Designing a minibinder against a Clostridium J domain-containing protein

The target is a J domain-containing protein from Clostridium.

Target sequence: MDPYKVLGVLPHSSEGEVNQAYQKIVQTYNTDDLQDDSIKTFYTEKLNEANEAYRIISHNIACEEVREMIEDDDFVAAEARLNLVSDISSAEWNYLKGVLLLKKGWVESGVNHIKKAATLNPYNNEYVSAMNTLNQKVSSYKQNFSNAKAGGGGGGNLCGGNNNSGGGKGGLC

Starting binder sequence: SRSERFVRRFIRGQADGYDRQFARLPALVPEIDRLIREHPDAAPELERLRERALDAMIGVAAPFDRALNGSPQ

This is the structural model for those sequences.
Amino acid sequence: MDPYKVLGVLPHSSEGEVNQAYQKIVQTYNTDDLQDDSIKTFYTEKLNEANEAYRIISHNIACEEVREMIEDDDFVAAEARLNLVSDISSAEWNYLKGVLLLKKGWVESGVNHIKKAATLNPYNNEYVSAMNTLNQKVSSYKQNFSNAKAGGGGGGNLCGGNNNSGGGKGGLC
Amino acid sequence: SRSERFVRRFIRGQADGYDRQFARLPALVPEIDRLIREHPDAAPELERLRERALDAMIGVAAPFDRALNGSPQ
Repeated sequence: MDPYKVLGVLPHSSEGEVNQAYQKIVQTYNTDDLQDDSIKTFYTEKLNEANEAYRIISHNIACEEVREMIEDDDFVAAEARLNLVSDISSAEWNYLKGVLLLKKGWVESGVNHIKKAATLNPYNNEYVSAMNTLNQKVSSYKQNFSNAKAGGGGGGNLCGGNNNSGGGKGGLC
Repeated sequence: SRSERFVRRFIRGQADGYDRQFARLPALVPEIDRLIREHPDAAPELERLRERALDAMIGVAAPFDRALNGSPQ
């Protein structure tokens, strides 16, 4: 289902335009005085489609507002707005929730939400990029630990070809 | 692009900020090792300090690692 086609609006339509289109459909397909069961069924399906489309579009608009608030460093407003449209089945909602949790220092929960967004929509390049970024940071932390435990100061080494050192991941000169 | 800037600012930037508060830990371990060599009489306390530094470094990575290697929620 394309929710913008269902309501007859453009993808960049304002919240007001979306509401007006939705309200027109609700008024057009009113079932209160219908006696024919076939017509009632048809109108009910149209209303159900419109309700779902309106829900989807309203959620998308809310998430875009939250993203704009985050981009403006207004994290308090972003969190308040996002909580009003909580939807754990929404990839974008989970992504933005994860960003806000990460900002608050709640790293494990934040990363879990970002991972959920990438699982819900694995073809979103931004979510993939976020996951790659986080995996790179974990690799970096593990390398720092390995270097510190081995007593690994920052000696550059040309230990390739040396038979006793520098082999393997993170141990290379 | 807008997506690239968002990831850079709010994923990488926040992870880098978290990392920065612990940036001195990896260098602390070689310093402790030198002090143990120079002061063998203080080695037991210095070894405990060394172990605390290593434990702190594990703690920095652990919440990231649990989330990334755990099951999706």

All structures and binding effects described here are computed predictions, and none has been measured.

The first round substitutes S3Q, R9F, F64M and P72H in the starting binder, our initial reference, and is predicted to impair binding severely. In the reference, binder S3 hydrogen-bonds to target E126, binder R9 pairs with target D73, and binder F64 lies against target V107, V111, L134, V138 and Y141. Binder P72 only grazes the target. The variant cannot be placed reliably, so we cannot tell which substitution is responsible.

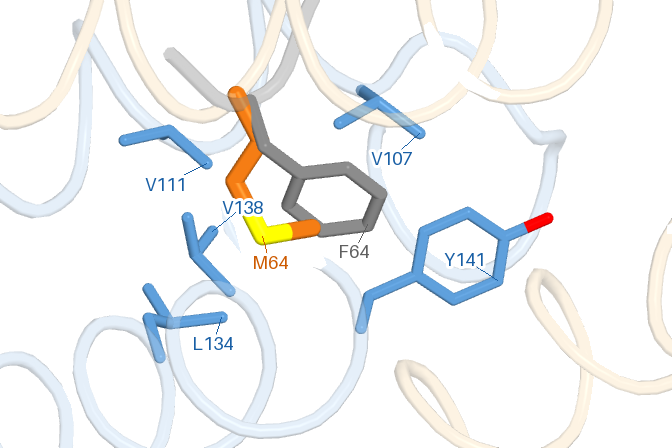
Binder F64M beside target V107, V111, L134, V138 and Y141, with the old side chain gray, the new one orange and target residues blue. Here and below, any dashes link polar atoms that lie close in one sampled model; a bond that most other predictions lack is treated as absent in the text.

Next come R9Y, D16E and I58L, and the predicted effect is negative. Tyrosine at binder position 9 loses arginine's salt bridge to target D73 and its hydrogen bond to the target E71 backbone. Binder E16 hardly reaches target K137, the former partner of D16, while binder L58 still rests on target F145. The lost charge pairs are a plausible cause.

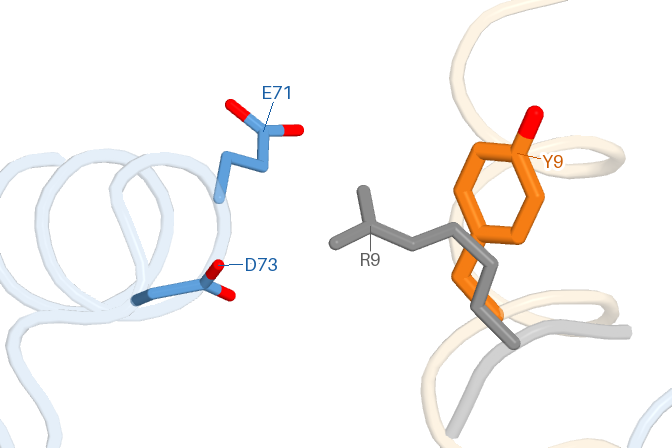
Binder R9Y near target E71 and D73.

With R12L, Q14L, F64I and R66N, predicted binding is essentially unchanged, and the reference stays. Both new leucines keep their packing but give up hydrogen bonds, and binder N66 loses the salt bridge to target E108. Binder I64 misses target Y141 yet still covers target V107, V111, L134 and V138, suggesting that this greasy patch does not demand an aromatic ring.

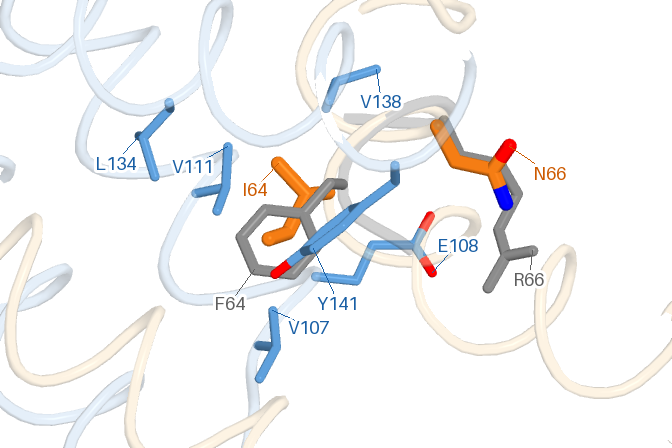
Binder F64I and R66N with target V107, E108, V111, L134, V138 and Y141.

The pair F6Y and L54I is strongly disfavored by the calculation. Binder F6, in the first helix, nestles among target R67, I70, E71, Y95 and V99. Binder L54, in the second, meets target F145, A148 and K149. An added hydroxyl or a relocated branch could spoil a close fit, but the variant yields no trustworthy complex to inspect.

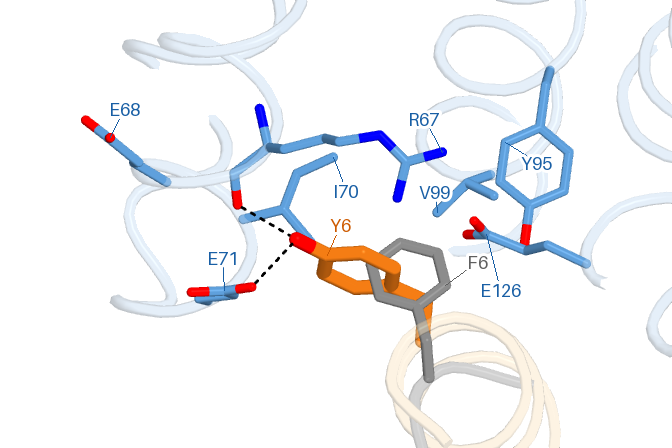
Binder F6Y amid target R67, E68, I70, E71, Y95, V99 and E126.

Combining I58T, V60T and A67L is predicted to impair binding. The threonines give up the contacts that binder I58 and V60 made with target F145 and Y141. Binder A67 sat against target E108, V111 and N112, whereas leucine only brushes target V138, and the binder shifts position. Lost nonpolar surface and crowding may both contribute.

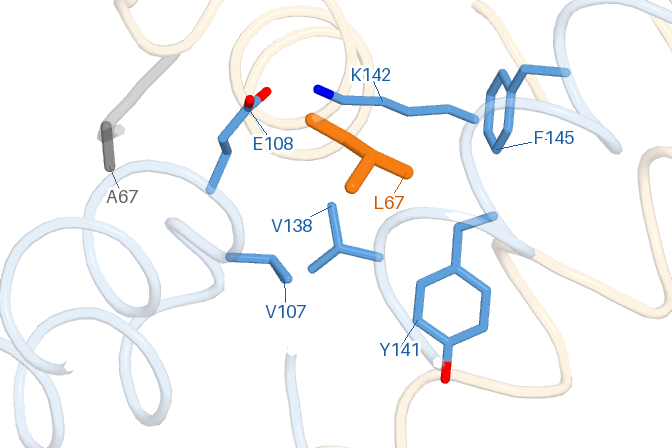
Binder A67L, with the old binder laid onto the new pose, near target V107, E108, V138, Y141, K142 and F145.

Q14D with A15V is predicted to improve binding, and this variant becomes the reference. Binder Q14 touched target L102 and hydrogen-bonded to the target K103 backbone; aspartate instead forms a salt bridge with that lysine. Binder V15 keeps alanine's contact with target K137, though the backbone hydrogen bond to target Y141 goes. The new charge pair may help, but valine's share is unresolved.

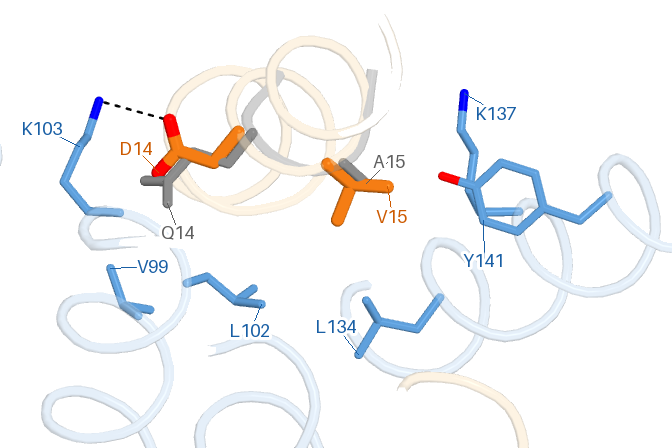
Binder Q14D and A15V with target V99, L102, K103, L134, K137 and Y141.

For R8E, R12T and G17P, the predicted effect is negative. Binder positions 8 and 17 have no lasting target contact before or after, and threonine loosens the packing of position 12 on target T133. Nearby, binder D14 and V15 lose hold of target K103 and K137, so the harm may be indirect.

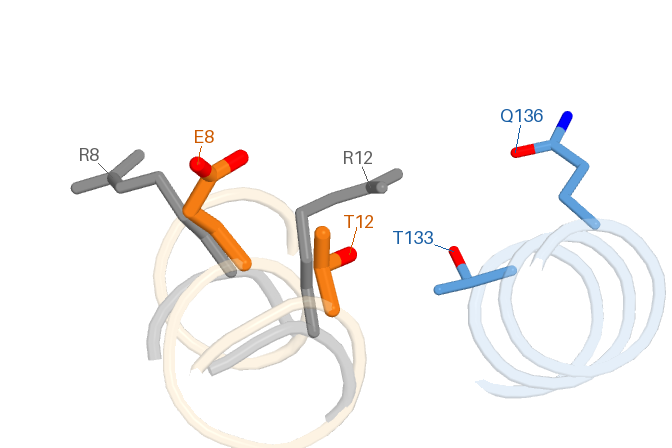
Binder R12T and R8E, with target T133 and Q136.

R2K, A61K and A67K together are predicted to weaken binding greatly. Binder R2 had formed salt bridges with target E64 and E71. Binder A61 had rested on target Y141, and binder A67 had its backbone bonded to target K115. Long, charged lysines may not fit the alanine sites, although no dependable structure emerges to check this.

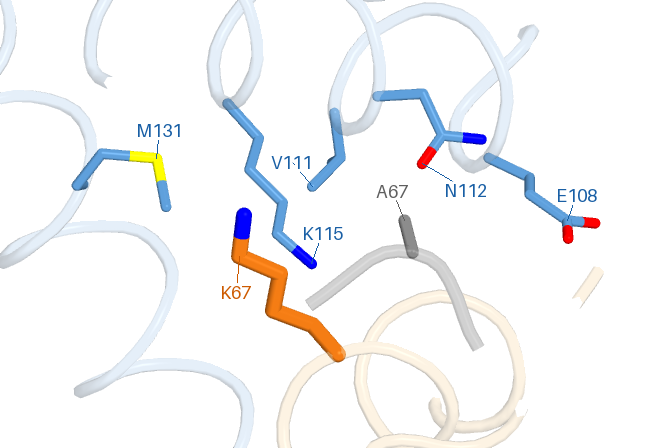
Binder A67K, laid onto the earlier design's pose, near target E108, V111, N112, K115 and M131.

The calculation favors R12T, P26A and E51D, which are carried forward. Binder T12 only skims target T133, binder A26 drops proline's contact with target N144, and position 51 stays clear of the target. These contacts do not explain the gain. Elsewhere, binder D19 adds contacts with target K137 and Y141, and binder D14 reaches target L102, hinting at better seating of the first helix. R12T also appeared in a disfavored set, so a group's result is no verdict on each member.

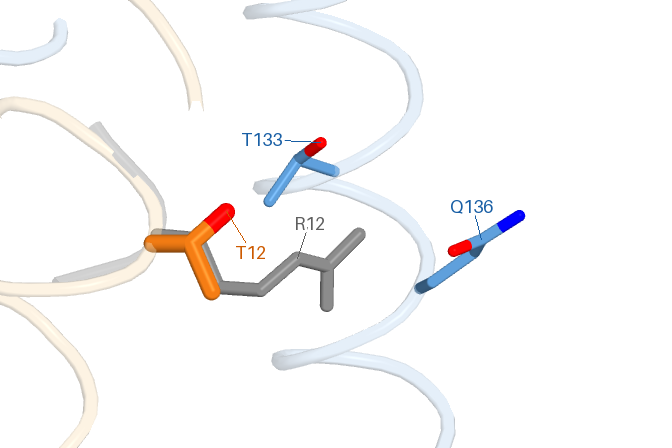
Binder R12T near target T133 and Q136.

The set R2A, I58T, F64D and L68Y has a large negative predicted effect, leaving the binder's placement uncertain. Alanine cannot supply the salt bridges of binder R2, and threonine offers target F145 less nonpolar surface. Aspartate puts a charge on the hydrophobic patch beneath binder F64. Tyrosine may crowd the site of binder L68, among target V111, M131, L134, N135 and V138. Any of these could be costly.

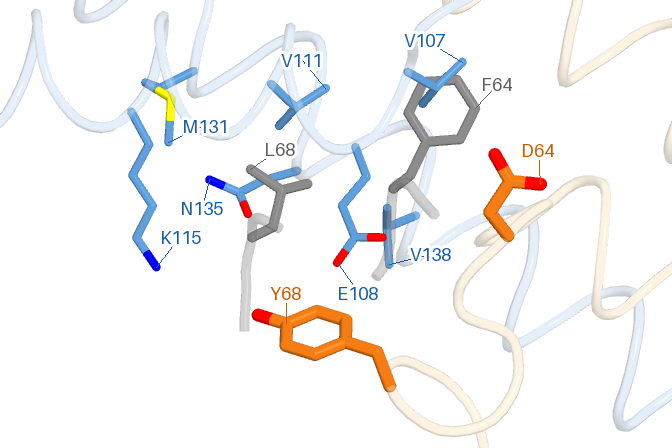
Binder L68Y and F64D, laid onto the earlier design's pose, with target V107, E108, V111, K115, M131, N135 and V138.

S3T, R50G and L54Y are predicted to impair binding sharply. Binder T3 still touches target E126 but loses serine's hydrogen bond. Glycine removes the bonds from binder R50 to the backbone of target A148 and K149. Binder Y54 keeps target F145 but trades those same residues for target L158. The grip on this end of the target helix appears to loosen.

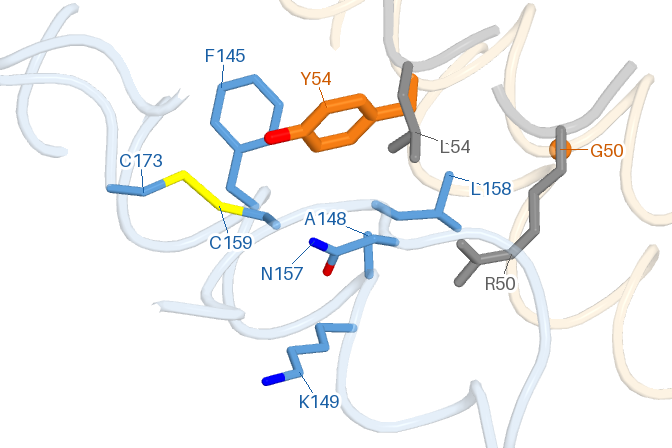
Binder L54Y and R50G with target F145, A148, K149, N157, L158, C159 and C173.

F22W plus R50A is disfavored by the calculation. Tryptophan meets the same target residues as binder F22, namely Y141, N144 and F145, so its extra bulk finds no new partner. Alanine cannot make the hydrogen bonds of binder R50, and binder V29 and L54 lose target A148. This again suggests a role for the arginine, without isolating it.

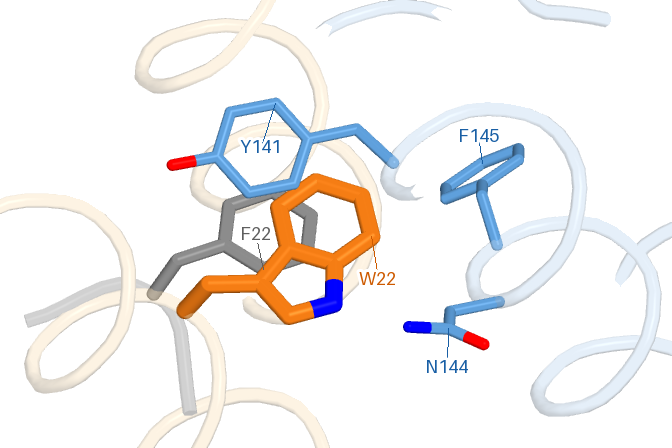
Binder F22W against target Y141, N144 and F145.

The predicted effect of G17P, Q21R, P30A and D41A is positive, giving a new reference. None of these binder positions steadily contacts the target, before or after. Binder R50 gains packing on target K149 while binder F64 loses target V138, which hardly explains the result. Moving a proline within the first helix could alter its shape, but that is conjecture, and G17P was also part of a disfavored set.

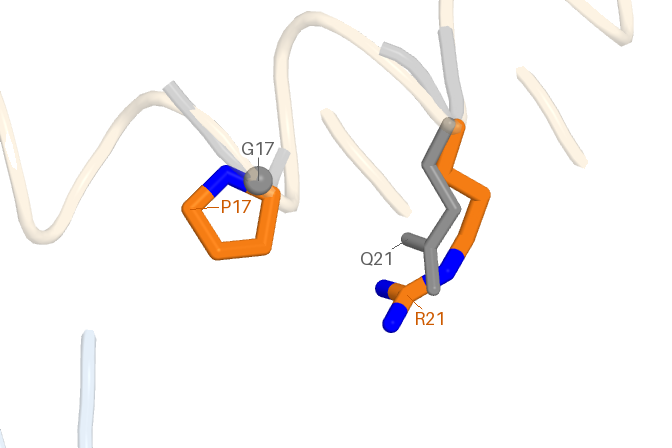
Binder G17P and Q21R, with no target residue close enough to be drawn.

Introducing F10W, Y18I and A61V is predicted to impair binding greatly. Binder F10 fitted against target I70, E71, F75 and V99; tryptophan retains only I70 and F75, and neighboring binder R9 loses its bond to the target E71 backbone. Binder I18 keeps target V107, and binder V61 adds target K142. The larger ring may fit poorly, though it is not tested alone.

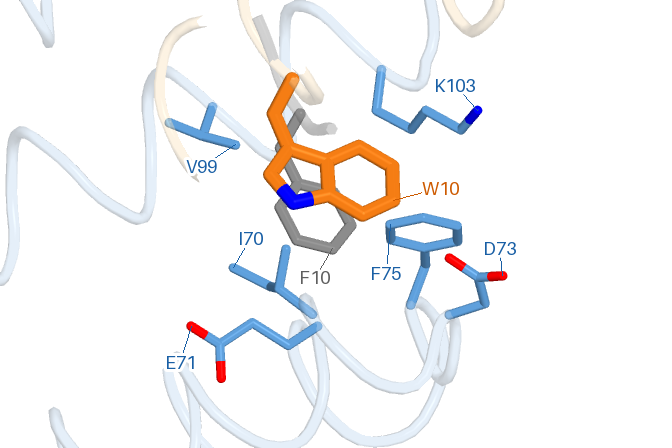
Binder F10W with target I70, E71, D73, F75, V99 and K103.

For V7S, A61F and G70R, the calculation gives a negative effect. Serine makes only glancing contacts where binder V7 rested on target E126, and binder R2 and F6 lose some packing. Binder F61 extends to target K142 and F145, and binder R70, in the terminal loop, gains a salt bridge with target E108. These additions may fail to offset a looser first helix.

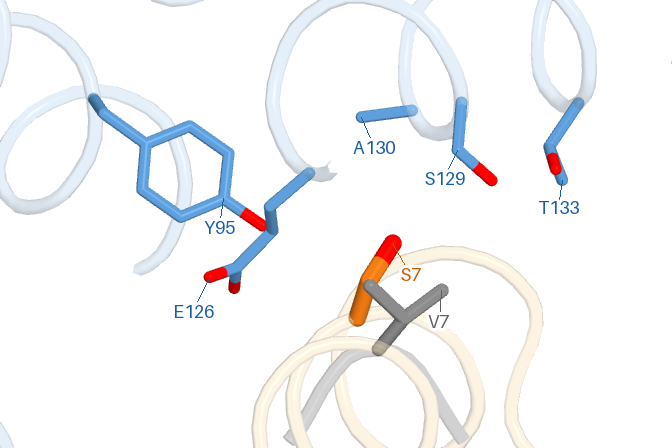
Binder V7S near target Y95, E126, S129, A130 and T133.

D14H, V15L and S71T leave predicted binding about the same and are not kept. Binder H14 still touches target L102 and K103 but lacks the salt bridge, while binder L15 reaches beyond target K137 to L102 and L134. Binder position 71 remains out of contact. Extra nonpolar packing may balance the lost charge pair.

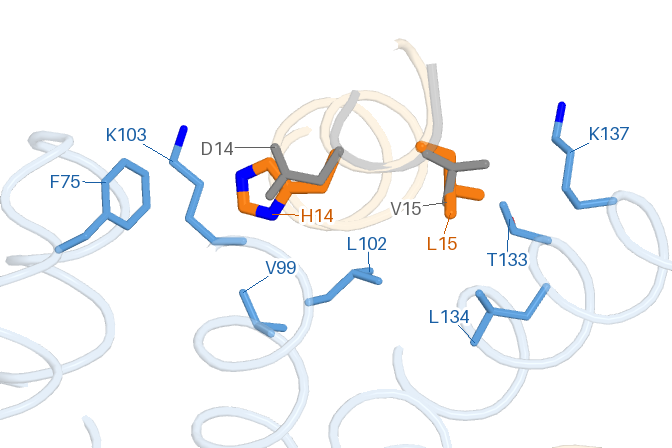
Binder V15L and D14H with target F75, V99, L102, K103, T133, L134 and K137.

The best design overall carries R12T, Q14D, A15V, G17P, Q21R, P26A, P30A, D41A and E51D. It is predicted to bind far better than the starting binder, and its interface is modelled with confidence.

Final binder sequence: SRSERFVRRFITGDVDPYDRRFARLAALVAEIDRLIREHPAAAPELERLRDRALDAMIGVAAPFDRALNGSPQ

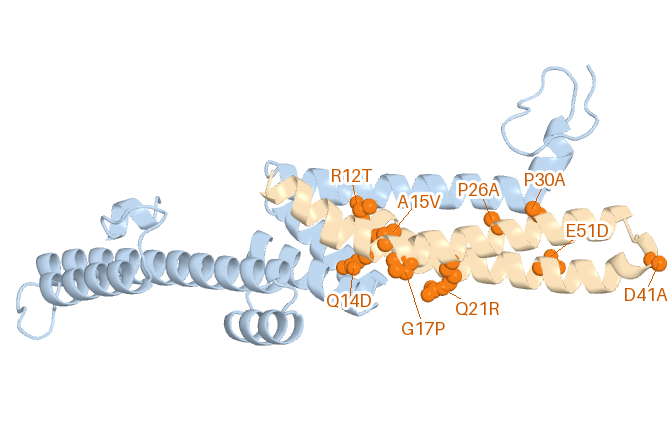
The final complex, with the target pale blue, the binder pale orange and side chains that differ from the start as orange spheres.

The predictions favor a binder that covers the target's nonpolar patches with closely fitting side chains. Binder F6 and F10 supply phenyl rings around target I70 and V99. Binder I11, F64 and L68 surround target L134, with isoleucine apparently acceptable at position 64. Binder F22, L54, M57 and I58 cover target F145, and small alanines suit binder positions 61 and 67.

Around this packing, the favored designs match the target's charges: binder R2 with target E64 and E71, binder R9 with target D73, and binder D19 with target K137. Binder S3 donates a hydrogen bond to target E126, and binder R50 to the backbone of target A148 and K149. Aspartate at binder position 14 suits target K103, but seems replaceable, as does the arginine at position 66.

The calculation disfavors sets that enlarge binder residues 6, 10, 54, 61, 67 or 68, put polar groups on the nonpolar patches, or remove the arginines at 2, 9 or 50. Since every round changes several residues, these preferences remain inferences about predicted binding.